The target is a group-specific protein from Bacillales.

Target sequence: MGNIYSAQNIAAYFIYELNEQRVFINSEALQHLLAKVEMDWKSRFGHSAFSENVSSLTTSKYAVKEVYEAYKECGECHLQIPAKEWHLEYGKFQLVHRPYGVPAFTADEQMLINNIIAKYREVILKKVS

Starting minibinder sequence: GKSIKEQLRELLEGLSDEELFKIFKEAAEEWGVDWDDDQIMFAVELAPTVFKSEEFLKLILKAAKKFKAQ

Modelled complex:
């Protein structure tokens, strides 16, 4: 069936996972990864993965505007941690500023994401050697 | 002189995704990598800003010059 997630949370997943694998990711690469998610999610599940509007990278600088805005100041530099959100902390009635969390993907969703990461990783890492 | 990345930027500017696909596919074949079409398009979309290999960039440049000479 495929769930719908915030693009900020899917972006956070890519950032955490690629850093764990020691693979380069910058703002531009992140948008291309999100565009691949959109294509494959629609093909596999019949709808967008994202709660946000999605743009075409052929006509826009971004796949997801909200994610683009969150990371555009990082330039071409590697992304080490996700952008931060304001979150209401239970029991304290306070807003805190913390990195976006990651989705709890189903097995089918995780396989789709893993395939995207594997193909991206192969392109990036084989050019370094 | 101009860097390889600057030369590529000038040669590839304005080319369609189909034209870029052909150029990158030829470079990848000469490089000896076994990429499917999706991976070649990934490389096209990520362009030189994420690539670190001067050798692959030179193969793209060679393929781009050959494409332009037709």
């Amino acid at each position: 069936m495929g769930n719908i997630y915030s693009a900020q949370n899917i972006a956070a997943y890519f950032i955490y996972e690629l850093n764990e694998q020691r693979v380069f990711i910058n703002s531009e690469a992140l948008q291309h990864l999100l565009a691949k998610v959109e294509m494959d999610w629609k093909s596999r599940f019949g709808h967008s993965a994202f709660s946000e509007n999605v743009s075409s990278l052929t006509t826009s600088k971004y796949a997801v505007k909200e994610v683009y805005e969150a990371y555009k100041e990082c330039g071409e530099c590697h992304l080490q941690i996700p952008a931060k959100e304001w979150h209401l902390e239970y029991g304290k009635f306070q807003l805190v500023h913390r990195p976006y969390g990651v989705p709890a993907f189903t097995a089918d969703e995780q396989m789709l994401i893993n395939n995207i990461i594997a193909k991206y990783r192969e392109v990036i890492l084989k050019k370094v050697s | 002189g101009k860097s390889i990345k600057e030369q590529l930027r000038e040669l590839l500017e304005g080319l369609s995704d189909e034209e870029l696909f052909k150029i990158f596919k030829e470079a990848a074949e000469e490089w000896g990598v076994d990429w499917d079409d999706d991976q070649i398009m990934f490389a096209v979309e990520l362009a030189p800003t994420v690539f670190k290999s001067e050798e692959f960039l030179k193969l793209i440049l060679k393929a781009a010059k050959k494409f332009k000479a037709q």

None of these binders has been made or tested, so every structure and every effect on binding is a prediction.

The first variant makes two mutations in the binder, G1M and E45M. G1 has no lasting contact with the target, while E45, on helix 3, lies against target H32. The pair scores level with the start and is not kept. M1 stays free and M45 still rests on H32, suggesting that this contact does not need a negative charge.

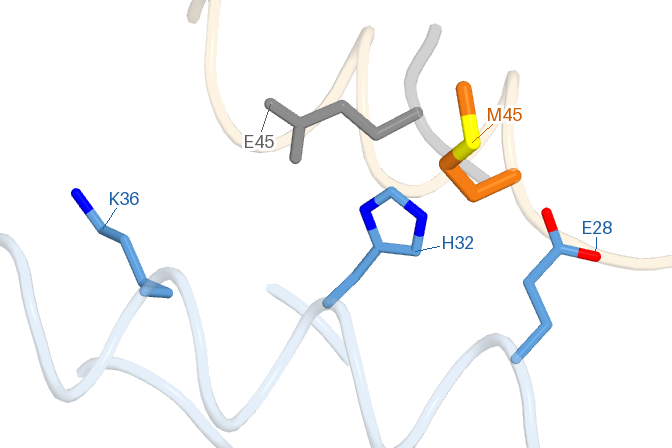
E45M near target E28, H32 and K36, with the old side chain in gray, the new one in orange and target residues in blue. Only one of the repeated predictions is pictured each time, with dashes for its possible hydrogen bonds; the text goes by what most predictions agree on, which may be fewer bonds.

Next come W31Y and L46N. W31, on helix 2, leans on target K127, and L46, on helix 3, meets target A29 and Y120. This variant comes out far behind in the prediction. It cannot be placed reliably on the target, so there are no new contacts to inspect. Shrinking the aromatic ring or making a hydrophobic contact polar could each contribute.

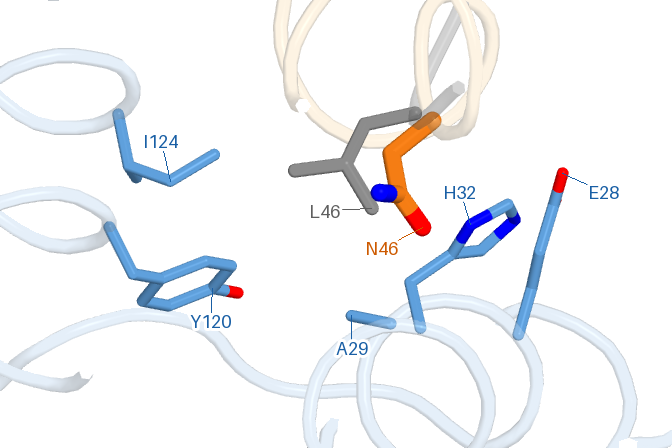
L46N laid onto the earlier design's pose, near target A29, Y120 and I124.

L46N is then paired with E45W, changing the leucine on target A29 and Y120 and the glutamate on target H32. The prediction hardly moves, and the start stays in place. W45 lies on H32, N46 shifts to target I124, and binder F51 loses target K127. The broad indole may make up for the missing leucine, or this pose may simply tolerate both changes.

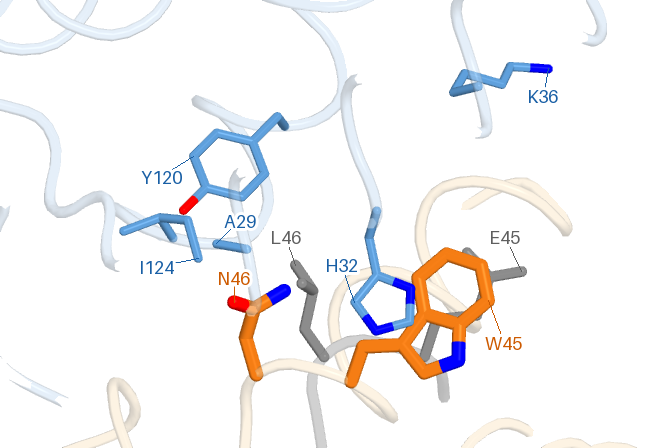
L46N and E45W with target A29, H32, Y120 and I124.

Q39Y and L46G both fall on helix 3. Q39 hydrogen-bonds to target E122 and touches K119 and V123, while L46 covers target A29 and Y120. Together they are expected to hurt badly. No dependable pose emerges, but tyrosine may not reproduce the glutamine's hydrogen bond, and glycine both removes a side chain and tends to loosen a helix.

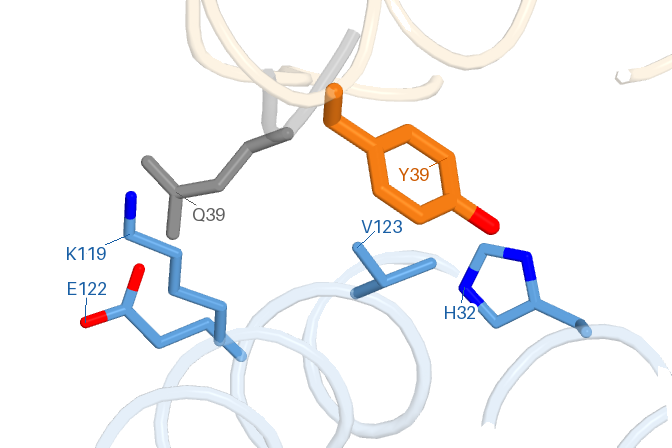
Q39Y beside target K119, E122 and V123.

Another variant combines D38E with F51W. D38, on helix 3, forms salt bridges with target K36 and K119, and the loop residue F51 rests on target K127. It scores below the start, with no well-defined placement. Both mutations keep their chemical class while adding size, so the difficulty may be one of fit.

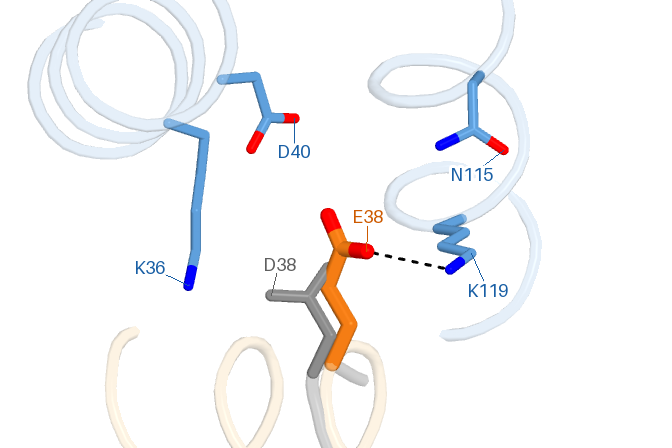
D38E among target K36, D40, N115 and K119.

S16T changes a loop serine with no regular target partner, and W31Y again replaces the tryptophan on target K127. The pair comes out behind, and its pose is uncertain. Both variants containing W31Y have lost ground, which casts suspicion on the smaller ring, although neither isolates it.

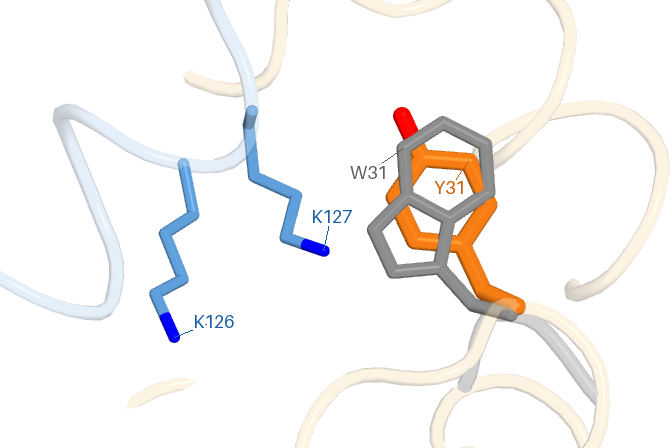
W31Y laid onto the earlier design's pose, beside target K126 and K127.

F24G and F51I replace two binder phenylalanines. The binder's F24, on helix 2, makes no persistent target contact, whereas F51 touches target K127. This variant scores far above the start and becomes the best design so far, so both mutations carry forward. G24 stays off the target, and I51 only grazes target V123 and I124. The gains appear elsewhere: binder R9 forms a salt bridge with target E76, binder W31 reaches target V128, and binder K52 meets the target's own F24. Removing bulk may let the binder settle differently, though the credit cannot be divided between the mutations.

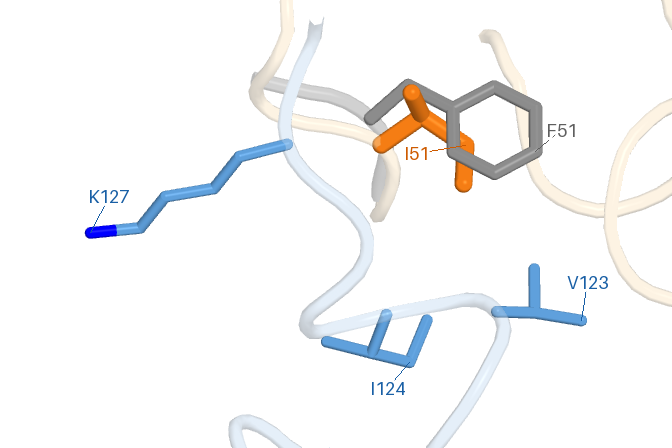
F51I near target V123, I124 and K127.

On this new background, E45W and L46N return. E45 still touches target H32, but L46 now nestles among target E28, A29, H32 and Y120. The pair is expected to hurt a great deal. W45 keeps H32 and binder F42 picks up target K119, but N46 holds only A29. The same mutations were neutral earlier, so the leucine probably matters more now that it has more neighbours.

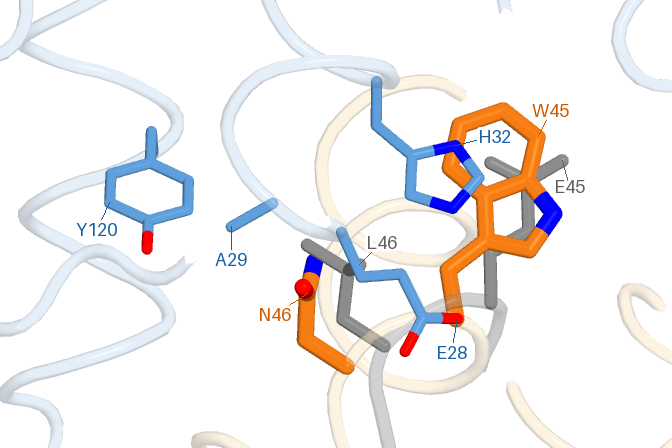
L46N and E45W with target E28, A29, H32 and Y120.

R9S changes the helix 1 arginine that pairs with target E76, and F42R changes the helix 3 ring lying against target H32, L33, K36 and Y120. The prediction puts this variant far behind, without a trustworthy pose. Serine cannot form the salt bridge, and arginine would bring positive charge into a partly hydrophobic site beside a lysine. Either could account for the drop.

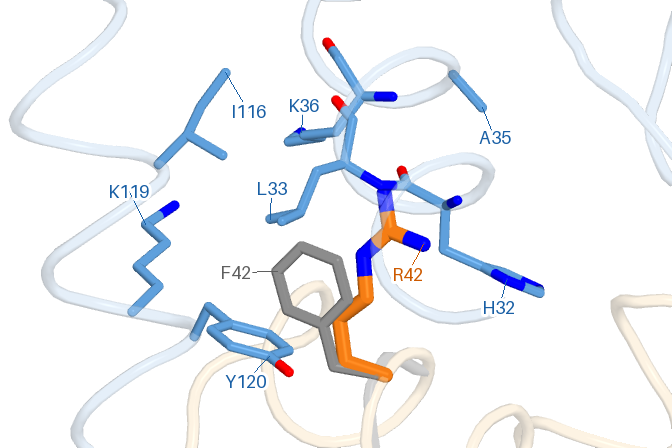
F42R laid onto the earlier design's pose, among target H32, L33, K36 and Y120.

E45K and L46F revisit the glutamate on target H32 and the leucine among target E28, A29, H32 and Y120. The result scores far below the best design so far. K45 has no stable partner, and F46 retains only H32. Being hydrophobic seems insufficient at position 46, where a flat ring may not fit the space that suits a branched leucine.

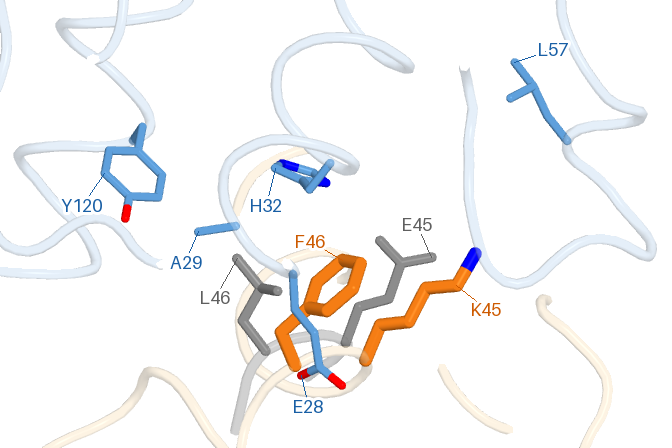
L46F and E45K near target E28, A29, H32 and Y120.

A43F enlarges a helix 3 alanine that just brushes target V123. With it, T49Y replaces a loop threonine that hydrogen-bonds to target E28 and touches E76. The combination is expected to hurt. F43 now sits on V123, and Y49 makes a backbone hydrogen bond to target N26 but keeps only a packing contact with E28. Binder F56 gains target K126 and K127, while binder F42 trades target H32 for K119. The added contacts perhaps fail to repay the lost E28 hydrogen bond and the disturbance of F42.

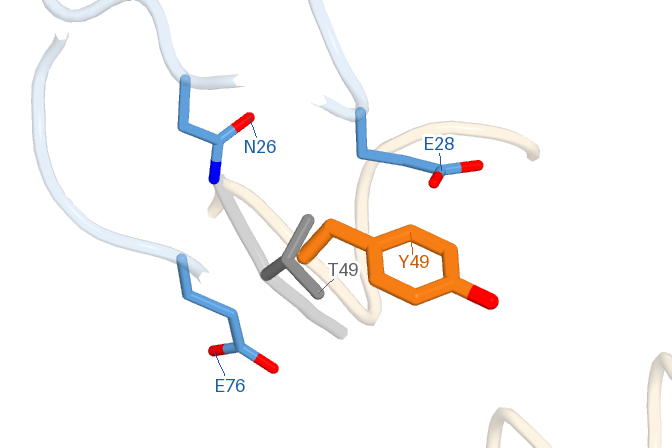
T49Y beside target N26, E28 and E76.

W35Y alters a loop tryptophan on target V123 and K126, while D38W replaces the aspartate bridging target K36 and K119. The variant comes out about even and is not carried forward. Y35 touches target E122 and V123 and hydrogen-bonds to the E122 backbone, and W38 spreads over target H32, L33, K36, K119 and Y120. Binder W31 and Q39 gain hydrogen bonds, while binder W31, V33 and D36 lose packing contacts. The new interactions may roughly offset these losses and the missing salt bridges.

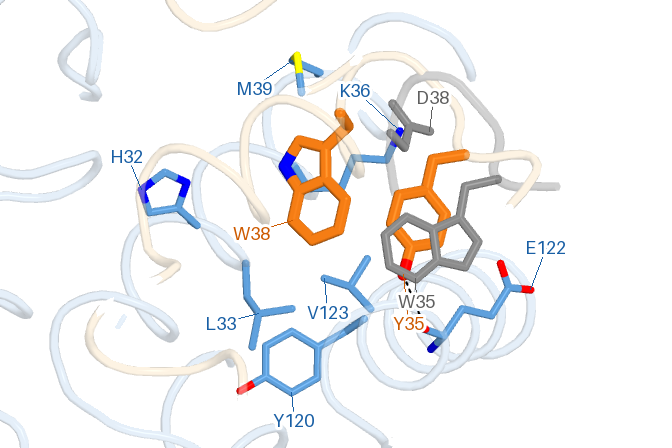
D38W and W35Y with target H32, K36, Y120, E122 and V123.

Two tyrosines go in next, E45Y and V50Y. E45 rests on target H32, and the loop residue V50 on target F24 and I124. They finish far behind in the prediction. Each tyrosine keeps its predecessor's partners, and binder F42 adds target K119 and V123. However, binder L46 loses target E28 and H32, and binder K52 loses target F24, so the extra bulk may be pushing neighbours out of position.

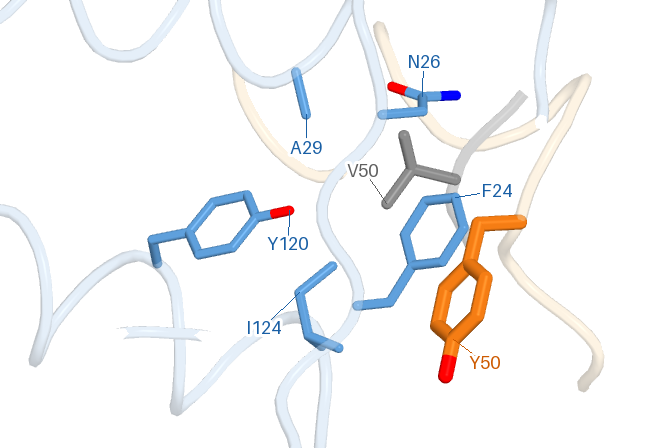
V50Y near target F24, N26, Y120 and I124.

K5R changes a helix 1 lysine with no consistent target contact, and T49S trims the threonine that hydrogen-bonds to target E28 and touches E76. These mutations are expected to help, and both are kept in a new best design so far. R5 remains unengaged. S49 preserves the E28 hydrogen bond and the E76 contact, and adds backbone and side-chain hydrogen bonds to target N26. Dropping the methyl group plausibly lets the hydroxyl fit this polar patch more closely, though a contribution from K5R cannot be excluded.

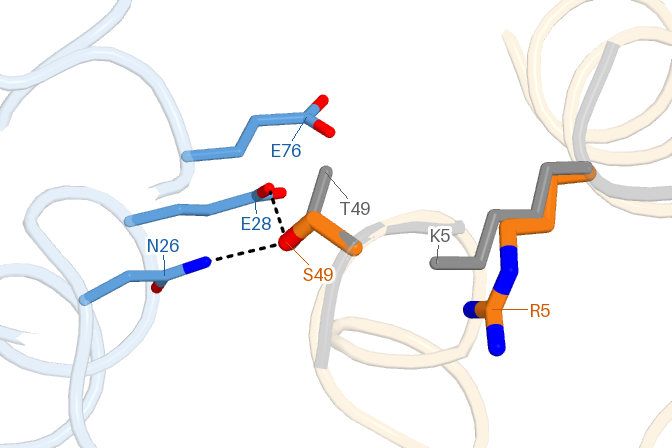
T49S and K5R, shown with target N26, E28 and E76.

From there, E45Q and L46Y change the glutamate against target H32 and the leucine contacting target E28, A29, H32 and Y120. The variant scores far below the best design so far. Q45 lets go of H32, and Y46 keeps only E28 and H32. Binder Q39 and F42 gain contacts, but binder D38 loses its salt bridge to target K119. As with phenylalanine, a ring at position 46 gives up A29 and Y120, which suggests a poor match in shape.

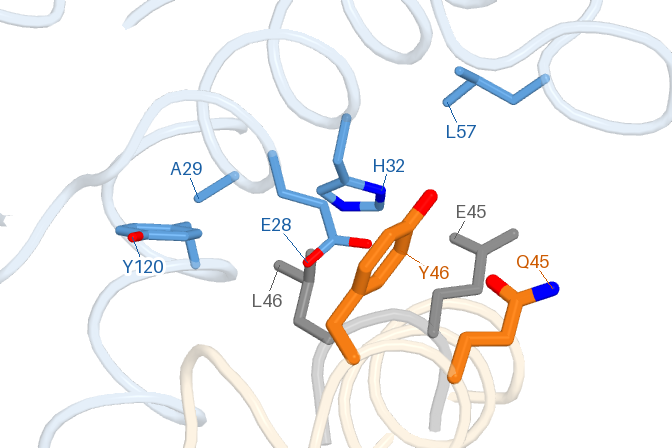
L46Y and E45Q among target E28, A29, H32 and Y120.

W35Y is now combined with I51W. W35 lies on target V123 and K126, and I51 skims target V123 and I124. This pair is expected to hurt considerably. Y35 holds only V123, while W51 presses onto V123 and I124 and binder V50 loses its contact with I124. Since W35Y appeared in a neutral variant, crowding by the tryptophan at 51 is the likelier cause, although the backgrounds differ.

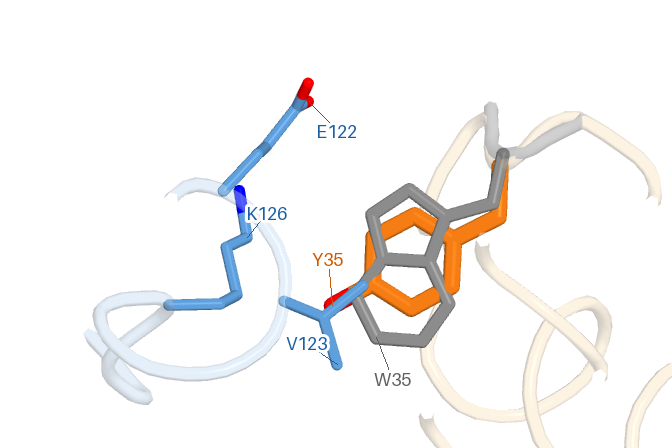
W35Y beside target E122, V123 and K126.

D38Y and Q39D change adjacent helix 3 residues. D38 forms salt bridges with target K36 and K119, and Q39 hydrogen-bonds to target E122 while touching K119 and V123. The prediction is essentially unchanged, so neither is kept. Y38 lies along target K36, M39, D40 and K119 and hydrogen-bonds to D40, while D39 takes over the K119 salt bridge. Binder W35 now hydrogen-bonds to target E122, although binder F42 loses target L33. Moving the acid along by one residue may preserve enough charge pairing to break even.

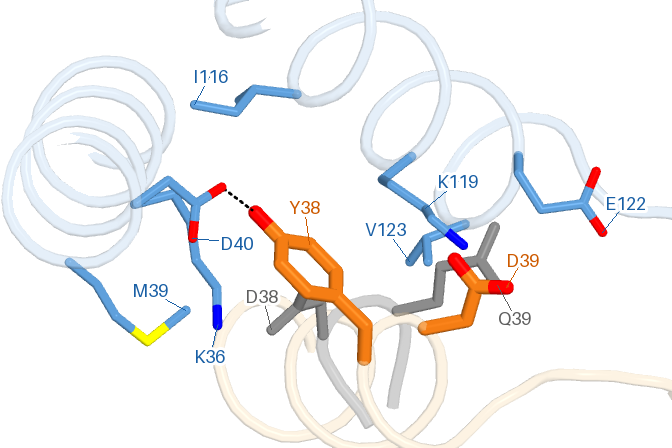
D38Y and Q39D with target K36, D40, K119 and E122.

The best design overall carries K5R, F24G, T49S and F51I. It comes out far ahead of the start in the prediction, with a confidently modelled interface.

Final sequence: GKSIREQLRELLEGLSDEELFKIGKEAAEEWGVDWDDDQIMFAVELAPSVIKSEEFLKLILKAAKKFKAQ

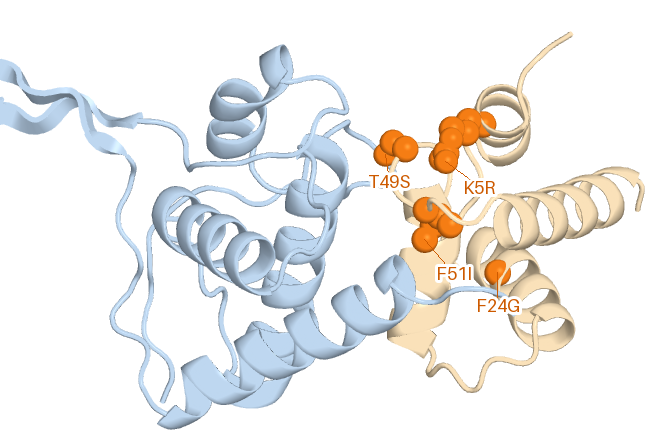
The whole final complex, with the target in pale blue, the binder in pale orange and side chains that differ from the start as orange spheres.

The predictions favor a hydrophobic centre on binder helix 3, with F42 against target H32, L33, K36 and Y120, and L46 against target E28, A29, H32 and Y120. Beside it they favor an acid within reach of target K119, supplied here by binder D36 and D38, with binder Q39 hydrogen-bonding to target E122. Position 38 can also take an aromatic residue in the pairings tried, without a net gain.

Around that centre, the preferred binder has compact side chains in the loop after helix 3: serine at 49 for target N26 and E28, valine at 50 for target F24 and I124, and isoleucine at 51, which arrived together with glycine at binder position 24. It also keeps tryptophans at 31 and 35 against the target's C-terminal stretch, and arginine at 9 opposite target E76.

The predictions argue against large rings at binder positions 49 to 51, arginine at 42, tyrosine at 31, and replacing L46 once it is closely surrounded. Every mutation was made alongside another, so these preferences are firmest where several variants agree, as they do for leucine at 46 and for keeping that loop compact.